Side-chain replacements in a minibinder against a bacterial acylphosphatase

The surface of bacterial acylphosphatase covered by this binder was built around a glycine-containing loop and the adjoining helix, which carried arginines and aromatic residues. Neighboring loops presented a tryptophan and a tyrosine. The binder was a 77-residue protein of three helices. All structures were computed rather than measured, as was the verdict on whether each replacement strengthened binding, weakened it or left it alone.

Target sequence: MSLVRAHFLVKGFVQGVGFRYFVLRQAAALQLNGWVRNRYNGSVEGVVEGPEAEVKEFLDRCRRGPAWAEVKEVKVQYEEPRGETTFRIRSSV

Starting binder sequence: QSLEERKRKAMENIRRSMERERKRFMPLKKELWMGAEFKEATADFIENQQEAQKRVEAIAAGDEDALKAQEKAAARQ

Structure prediction before any mutation:
Amino acid sequence: MSLVRAHFLVKGFVQGVGFRYFVLRQAAALQLNGWVRNRYNGSVEGVVEGPEAEVKEFLDRCRRGPAWAEVKEVKVQYEEPRGETTFRIRSSV
Amino acid sequence: QSLEERKRKAMENIRRSMERERKRFMPLKKELWMGAEFKEATADFIENQQEAQKRVEAIAAGDEDALKAQEKAAARQ
Repeated sequence: MSLVRAHFLVKGFVQGVGFRYFVLRQAAALQLNGWVRNRYNGSVEGVVEGPEAEVKEFLDRCRRGPAWAEVKEVKVQYEEPRGETTFRIRSSV
Repeated sequence: QSLEERKRKAMENIRRSMERERKRFMPLKKELWMGAEFKEATADFIENQQEAQKRVEAIAAGDEDALKAQEKAAARQ
């Protein structure tokens, strides 16, 4: 329907298990833009932008995660789109 | 709350996180049955260990921004 932007925070055992690369693959498959990064507190944070249906599917895939991740929670906050043109991994913070 | 104590605490926190990641990663290496995902997990693990070690070294060298960033991350726990 419309362009949406979701800021998401993934909690659990989600670092060091390929999560950021899994996110890159899902964003590419769904033709979504944004970024993902590790946070020093152990969570994975990012934004994803694109058509609402694909963004919702992306978030559902993050709730499952790659095989060795244990996703306990995905917090989501929708924001105004900013016109992301790529999907990339950012520096950890 | 001496500067030295703050540095030791922050460095220990990072090292414990590195050890938890290592313990979780080692069983994945033994299975070797998820080719592409295993390669991604291996790269992610190595990158995280290297990044964490650099943060430890920065704090030990007196990088105040690195120390404050780690203290902020630990306070959210």

In the starting model, the binder's first helix lay against target residues F13, W68 and E70. Its second helix ran across the target's G16, V17 and G18 loop and turned acidic side chains toward R20, Y21 and R25 of the target helix. Its third helix met target Y40 and N41. Each variant was made from the current lead, meaning the best design up to that point, and was compared with it.

The first replacement, R76E, reversed a charge in the binder's third helix, where the arginine only grazed target N41. Predicted binding was stronger, and the variant became the current lead. The glutamate rested against N41 and formed a hydrogen bond with it. That bond probably contributed, and removing a positive charge in the neighborhood of target R39 may also have helped.

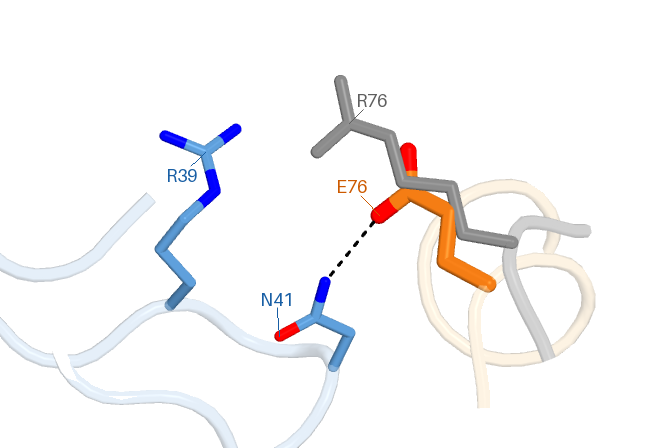
Binder replacement R76E is shown with target R39 and N41, with the old side chain gray, the new one orange and the target residues blue. Throughout, dashed lines are the polar contacts of just the one model drawn; a bond that most other predictions lack is treated as absent in the text.

In the second helix, F38M exchanged a phenylalanine that lay against target W68 for a flexible methionine. The calculation saw little difference, and the phenylalanine stayed. Methionine made only marginal contact with W68, which suggested that close packing from this position was worth little.

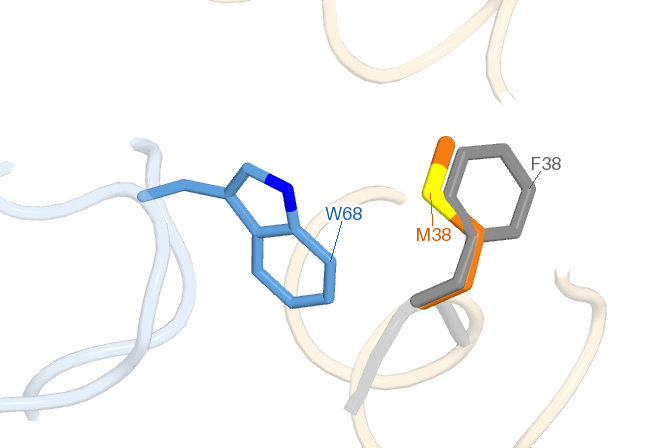
Binder replacement F38M is shown beside target W68.

L28K placed a lysine in the first helix, where leucine had also leaned on target W68. This variant scored above the current lead and took its place. The lysine still packed against the tryptophan, so the contacts did not explain the gain. One possibility was that its methylene chain could cover the ring while its charged tip suited a partly exposed site.

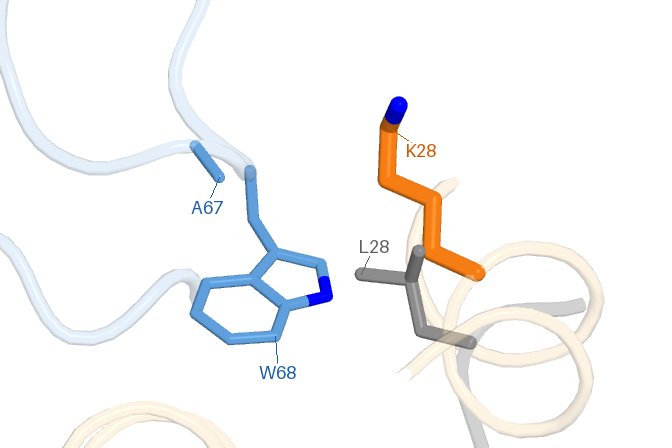
Binder replacement L28K is shown with target A67 and W68.

A41M lengthened a small side chain of the second helix that touched target V17 and W68. Predicted binding was essentially unchanged, and alanine was retained. Methionine met the same residues, so the site appeared to tolerate extra bulk without rewarding it.

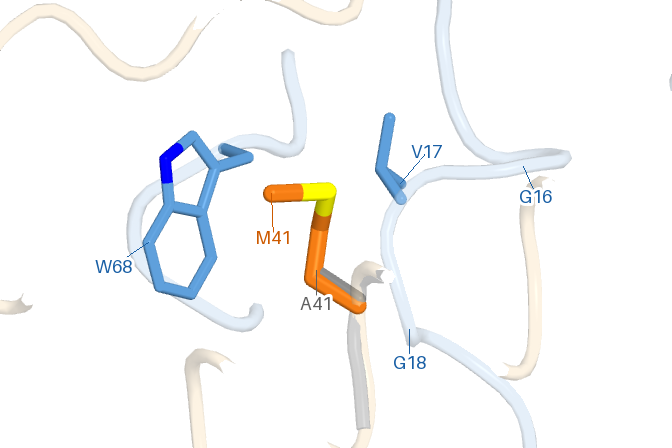
Binder replacement A41M is shown with target G16, V17, G18 and W68.

Q70E converted an amide to an acid at a position in the third helix that brushed target Y40. The variant scored about level with the current lead and was set aside. The glutamate had no lasting contact with the target, as might be expected at the fringe of an interface.

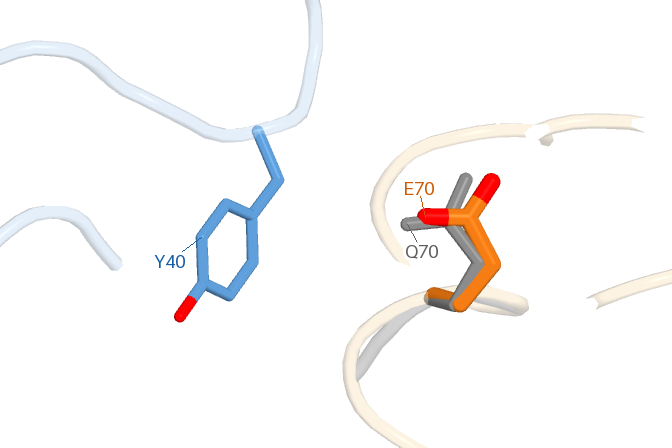
Binder replacement Q70E is shown near target Y40.

E40D shortened an acidic residue of the second helix that lay against target Y21 and R25 and formed a salt bridge with the latter. The modelled interface neither improved nor deteriorated appreciably, and glutamate remained. Aspartate gave up the packing against R25 but kept the salt bridge and the Y21 contact. The exact length of the acid seemed to matter little.

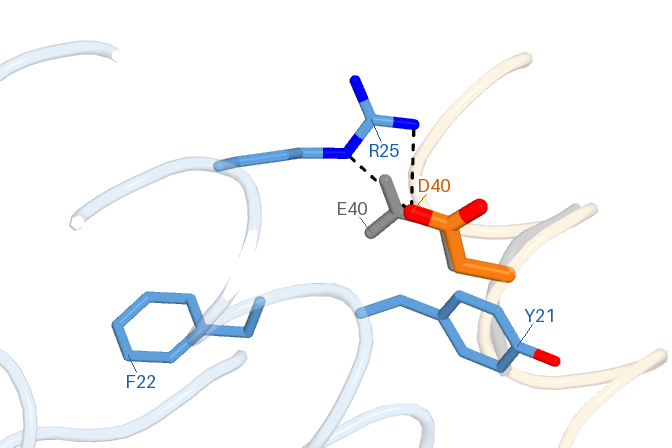
Binder replacement E40D is shown with target Y21, F22 and R25.

F38G removed the side chain of binder F38, which in the current lead only skimmed target W68. The replacement was predicted to boost binding and was carried forward. Glycine made no persistent target contact, and it usually destabilizes a helix, so the gain had no direct explanation. Since methionine had been neutral here, shedding a large side chain altogether may have let nearby parts of the binder settle differently.

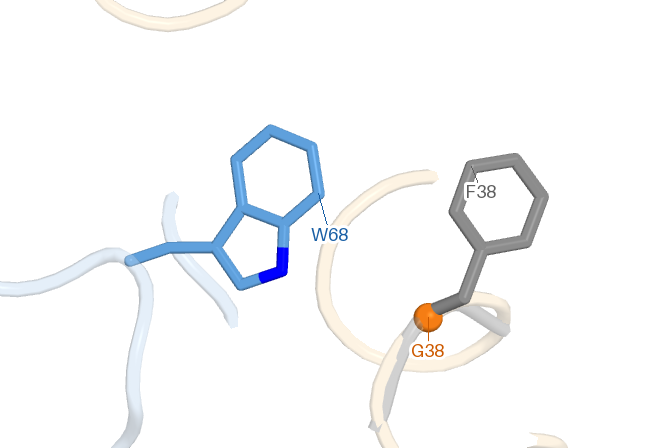
Binder replacement F38G is shown beside target W68.

In the first helix, F25Q put a polar amide in place of a ring that lightly touched target G16 and W68. The calculation had no clear preference, so phenylalanine was kept. The glutamine packed against target V17 and W68, while binder L32 lost its own contact with W68. The gain and the loss may have cancelled.

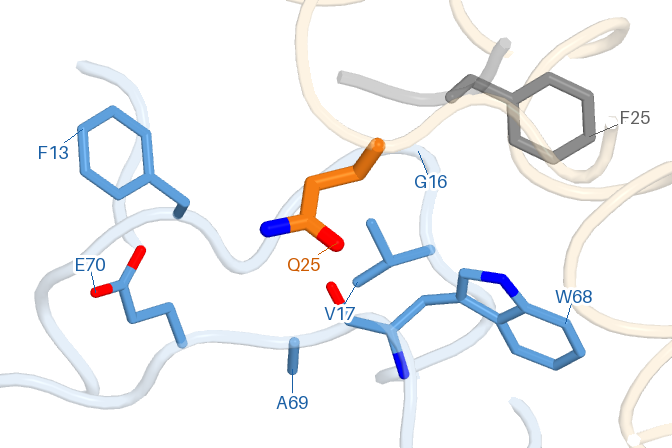
Binder replacement F25Q is shown among target residues including G16, V17 and W68.

A73K introduced a long, positive side chain where an alanine of the third helix sat against target Y40 and N41. Predicted binding was much weaker, and the variant was dropped. Lysine kept the contact with Y40 but not with N41. Binder K72 also moved away from the like charge of target R39, a relief that evidently did not compensate. A likely reading was that the helix approached this loop too closely to accommodate a large residue.

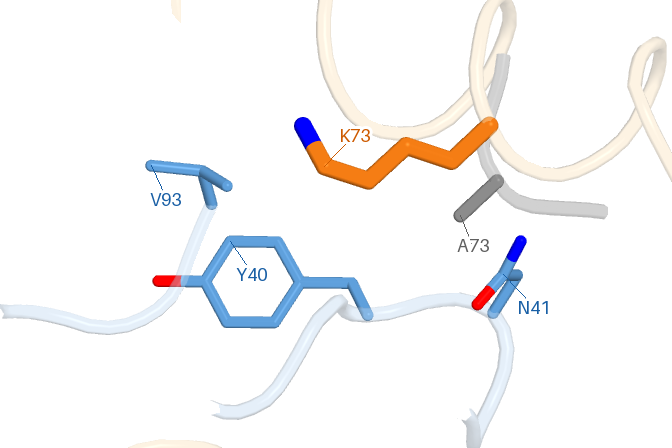
Binder replacement A73K is shown with target Y40, N41 and V93.

D44I substituted a branched hydrocarbon for an aspartate in the second helix. The aspartate hydrogen-bonded to the backbone of target G16, V17 and G18, packed against G16, G18 and Y21, and formed a salt bridge with R20. The calculation strongly disfavored the variant, and it was not kept. No reliable bound arrangement emerged, so new contacts could not be assigned. A loop's backbone NH groups and an adjacent arginine make a natural site for an anion, and isoleucine presumably failed because it could satisfy neither.

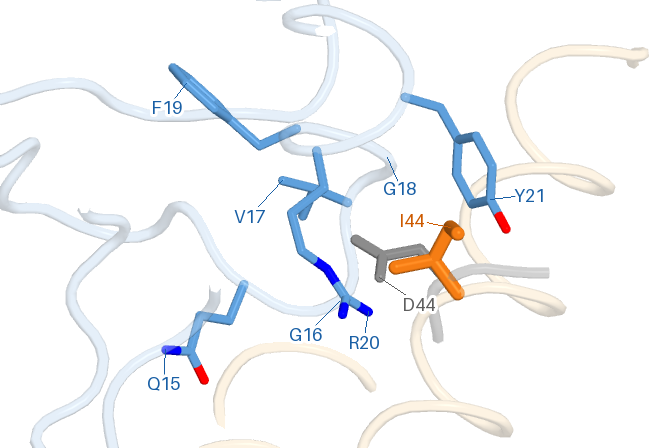
Binder replacement D44I is shown against the target segment from Q15 to Y21.

R24F and W33G were made together. In the current lead, R24 of the first helix rested on target F13, while W33, in a binder loop, had no regular contact with the target. The modelled interface improved, and both replacements were adopted. Binder F24 lay against target F13, V17 and E70, and binder G33 just reached target W68. Elsewhere, binder K28 gained a hydrogen bond to the backbone of target A67, binder L32 met that same alanine, and binder F45 met target G16, although binder E40 ceased to pack against target R25. An aromatic ring plausibly suited the nonpolar patch, and glycine may have freed the loop, but neither replacement could be credited alone.

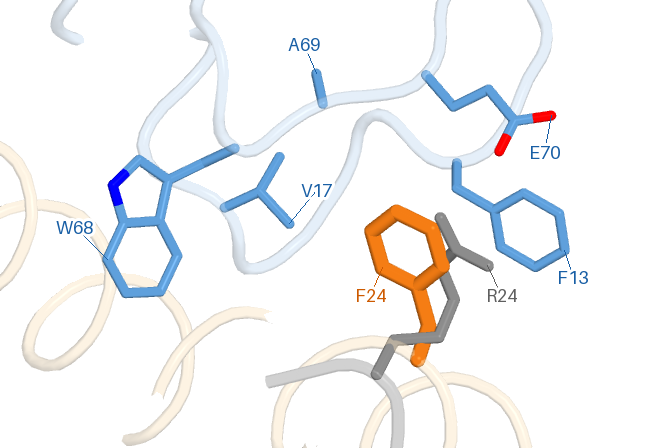
Binder replacement R24F is shown with target F13, V17, W68, A69 and E70.

Q70E was then tried in this new background, where the glutamine again made only glancing contact with target Y40. Predicted binding stayed about the same, and the current lead stood. As before, the glutamate found no stable partner on the target, which supported the view that the position was peripheral.

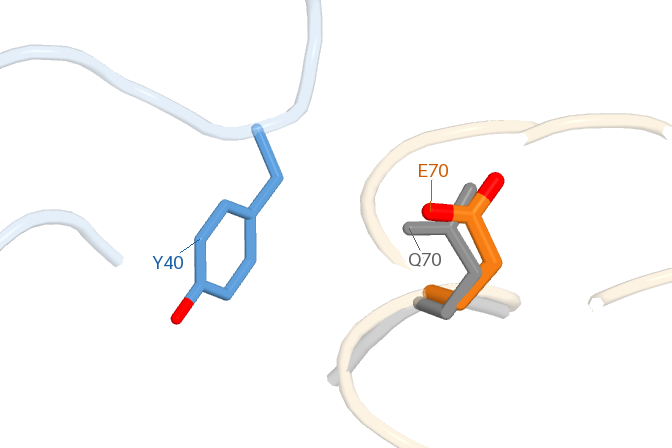
Binder replacement Q70E is shown with target Y40.

A73E brought an acid to the site where the binder's alanine lay against target Y40 and N41. It scored far below the current lead and was discarded. The glutamate formed a salt bridge with target R39 and touched target Y40 and V93, and binder K72 no longer sat near R39. However, binder A69 lost its packing against Y40, and binder E76 lost its hydrogen bond to target N41. With long side chains of both charges disfavored, size was the likelier cause, and a new salt bridge apparently could not repay the disturbance to neighboring contacts.

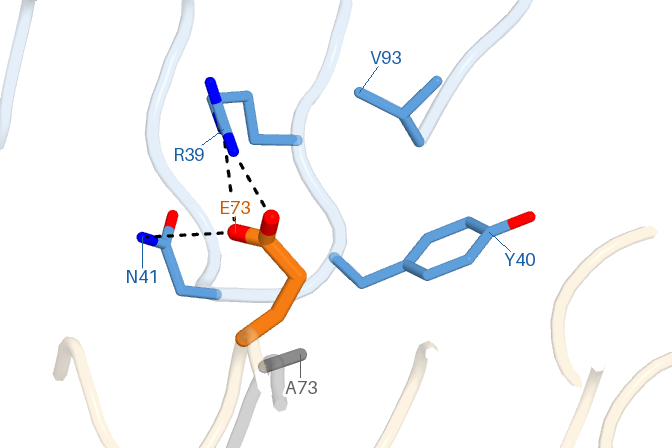
Binder replacement A73E is shown with target R39, Y40, N41 and V93.

R55L exchanged an arginine of the second helix, which lay against target Y40, for leucine. The change was predicted to diminish binding, so arginine stayed. Leucine still touched Y40, and the contacts alone did not account for the loss. Arginine's longer reach, or the attraction of its flat, charged end to an aromatic ring, may have made it the better partner.

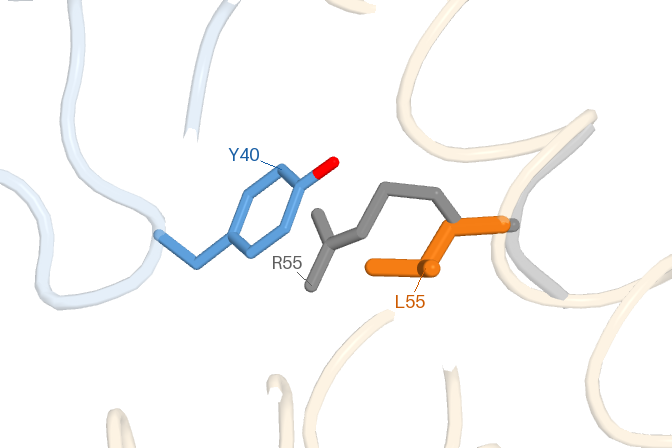
Binder replacement R55L is shown beside target Y40.

K28V shortened the binder lysine that now both covered target W68 and hydrogen-bonded to the backbone of target A67. The modelled interface deteriorated sharply, and lysine was retained. Valine touched W68 but could not supply the hydrogen bond. Contacts from binder L32 to target A67 and from binder N48 to target G16 also disappeared. Both leucine and valine had now scored below lysine, which pointed to a preference for length and a polar tip. Valine's low helix propensity may have added to the cost.

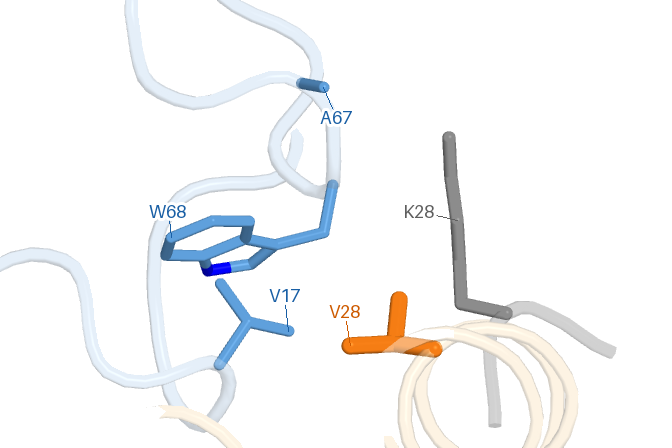
Binder replacement K28V is shown with target V17, A67 and W68.

E21K reversed a charge in the first helix, where glutamate scarcely reached target Q15. The calculation favored this variant, which became the current lead. Lysine formed a hydrogen bond with Q15. In the second helix, binder E51 gained a hydrogen bond to target S92, while binder N48 lost one to target N38. The longer side chain probably helped by bringing a donor within reach of Q15, though the more distant changes may have contributed.

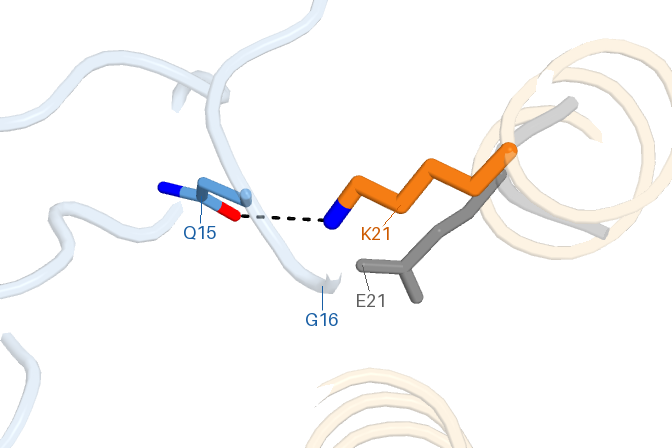
Binder replacement E21K is shown with target Q15 and G16.

K28V was repeated with K21 in place, the binder's K28 still lying on target W68 and bonding to the backbone of target A67. Predicted binding was weaker, and the replacement was rejected. Valine again kept only the W68 contact. Binder E37 came to rest on that tryptophan, but binder F25 and K29 left it, and binder L32 parted from A67. The lysine thus seemed to help seat a whole stretch of the first helix.

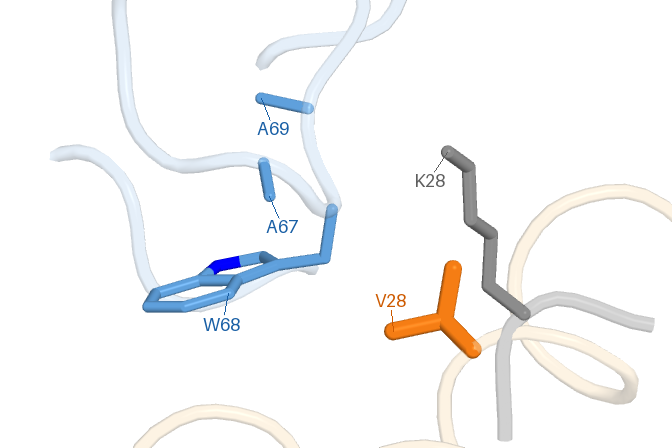
Binder replacement K28V is shown with target A67, W68 and A69.

L32E put a carboxylate in the first helix in place of a leucine that contacted target A67 and W68. The variant scored below the current lead, and leucine was kept. Glutamate still touched W68 but no longer met A67. The likely costs were reduced nonpolar packing and the partial removal of a charged group from water.

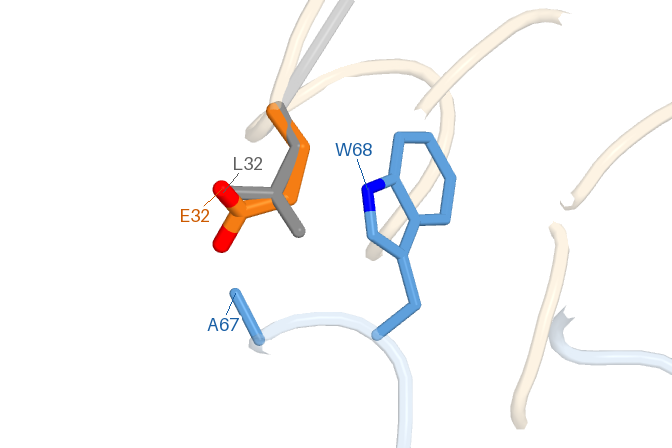
Binder replacement L32E is shown with target A67 and W68.

The best design of the series carried E21K, R24F, L28K, W33G, F38G and R76E. It scored far above the starting design, and its interface was predicted with confidence.

Final binder sequence: QSLEERKRKAMENIRRSMERKRKFFMPKKKELGMGAEGKEATADFIENQQEAQKRVEAIAAGDEDALKAQEKAAAEQ

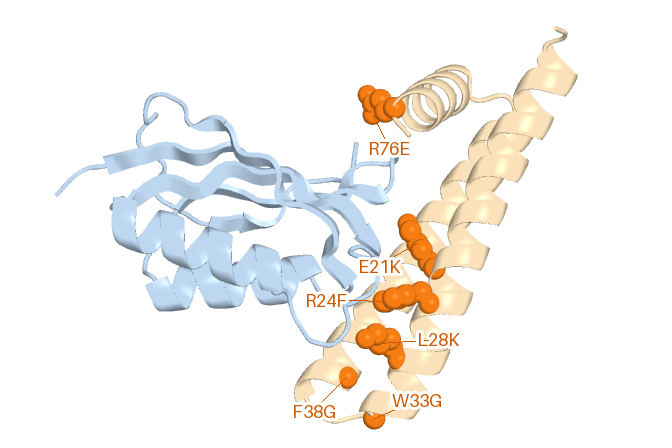
The final complex is shown with the target pale blue, the binder pale orange and the side chains that differ from the start as orange spheres.

Taken together, the predictions favored a binder anchored by aspartate at position 44, where a carboxylate could engage both the backbone of target G16 to G18 and the charge of target R20. A second acid at binder position 40 paired with target R25, and either glutamate or aspartate served. Along the first helix, the calculations favored nonpolar packing bordered by long hydrogen-bond donors: leucine at 32 and lysine at 28 against target A67 and W68, and lysine at 21 reaching target Q15. Phenylalanine at binder position 24, over target F13 and V17, was favored in company with glycine at 33. Glycine was also preferred at binder position 38, although it had no lasting target contact.

Around target Y40 and N41, the preferred binder residues were arginine at 55, a small alanine at 73 and a hydrogen-bonding glutamate at 76. The replacements tried at binder positions 25, 41 and 70 made little predicted difference. What the predictions advised against was a hydrocarbon in place of the acid at 44, a long side chain of either charge at 73, a short branched residue at 28, an acid at 32, and leucine in place of the arginine at 55.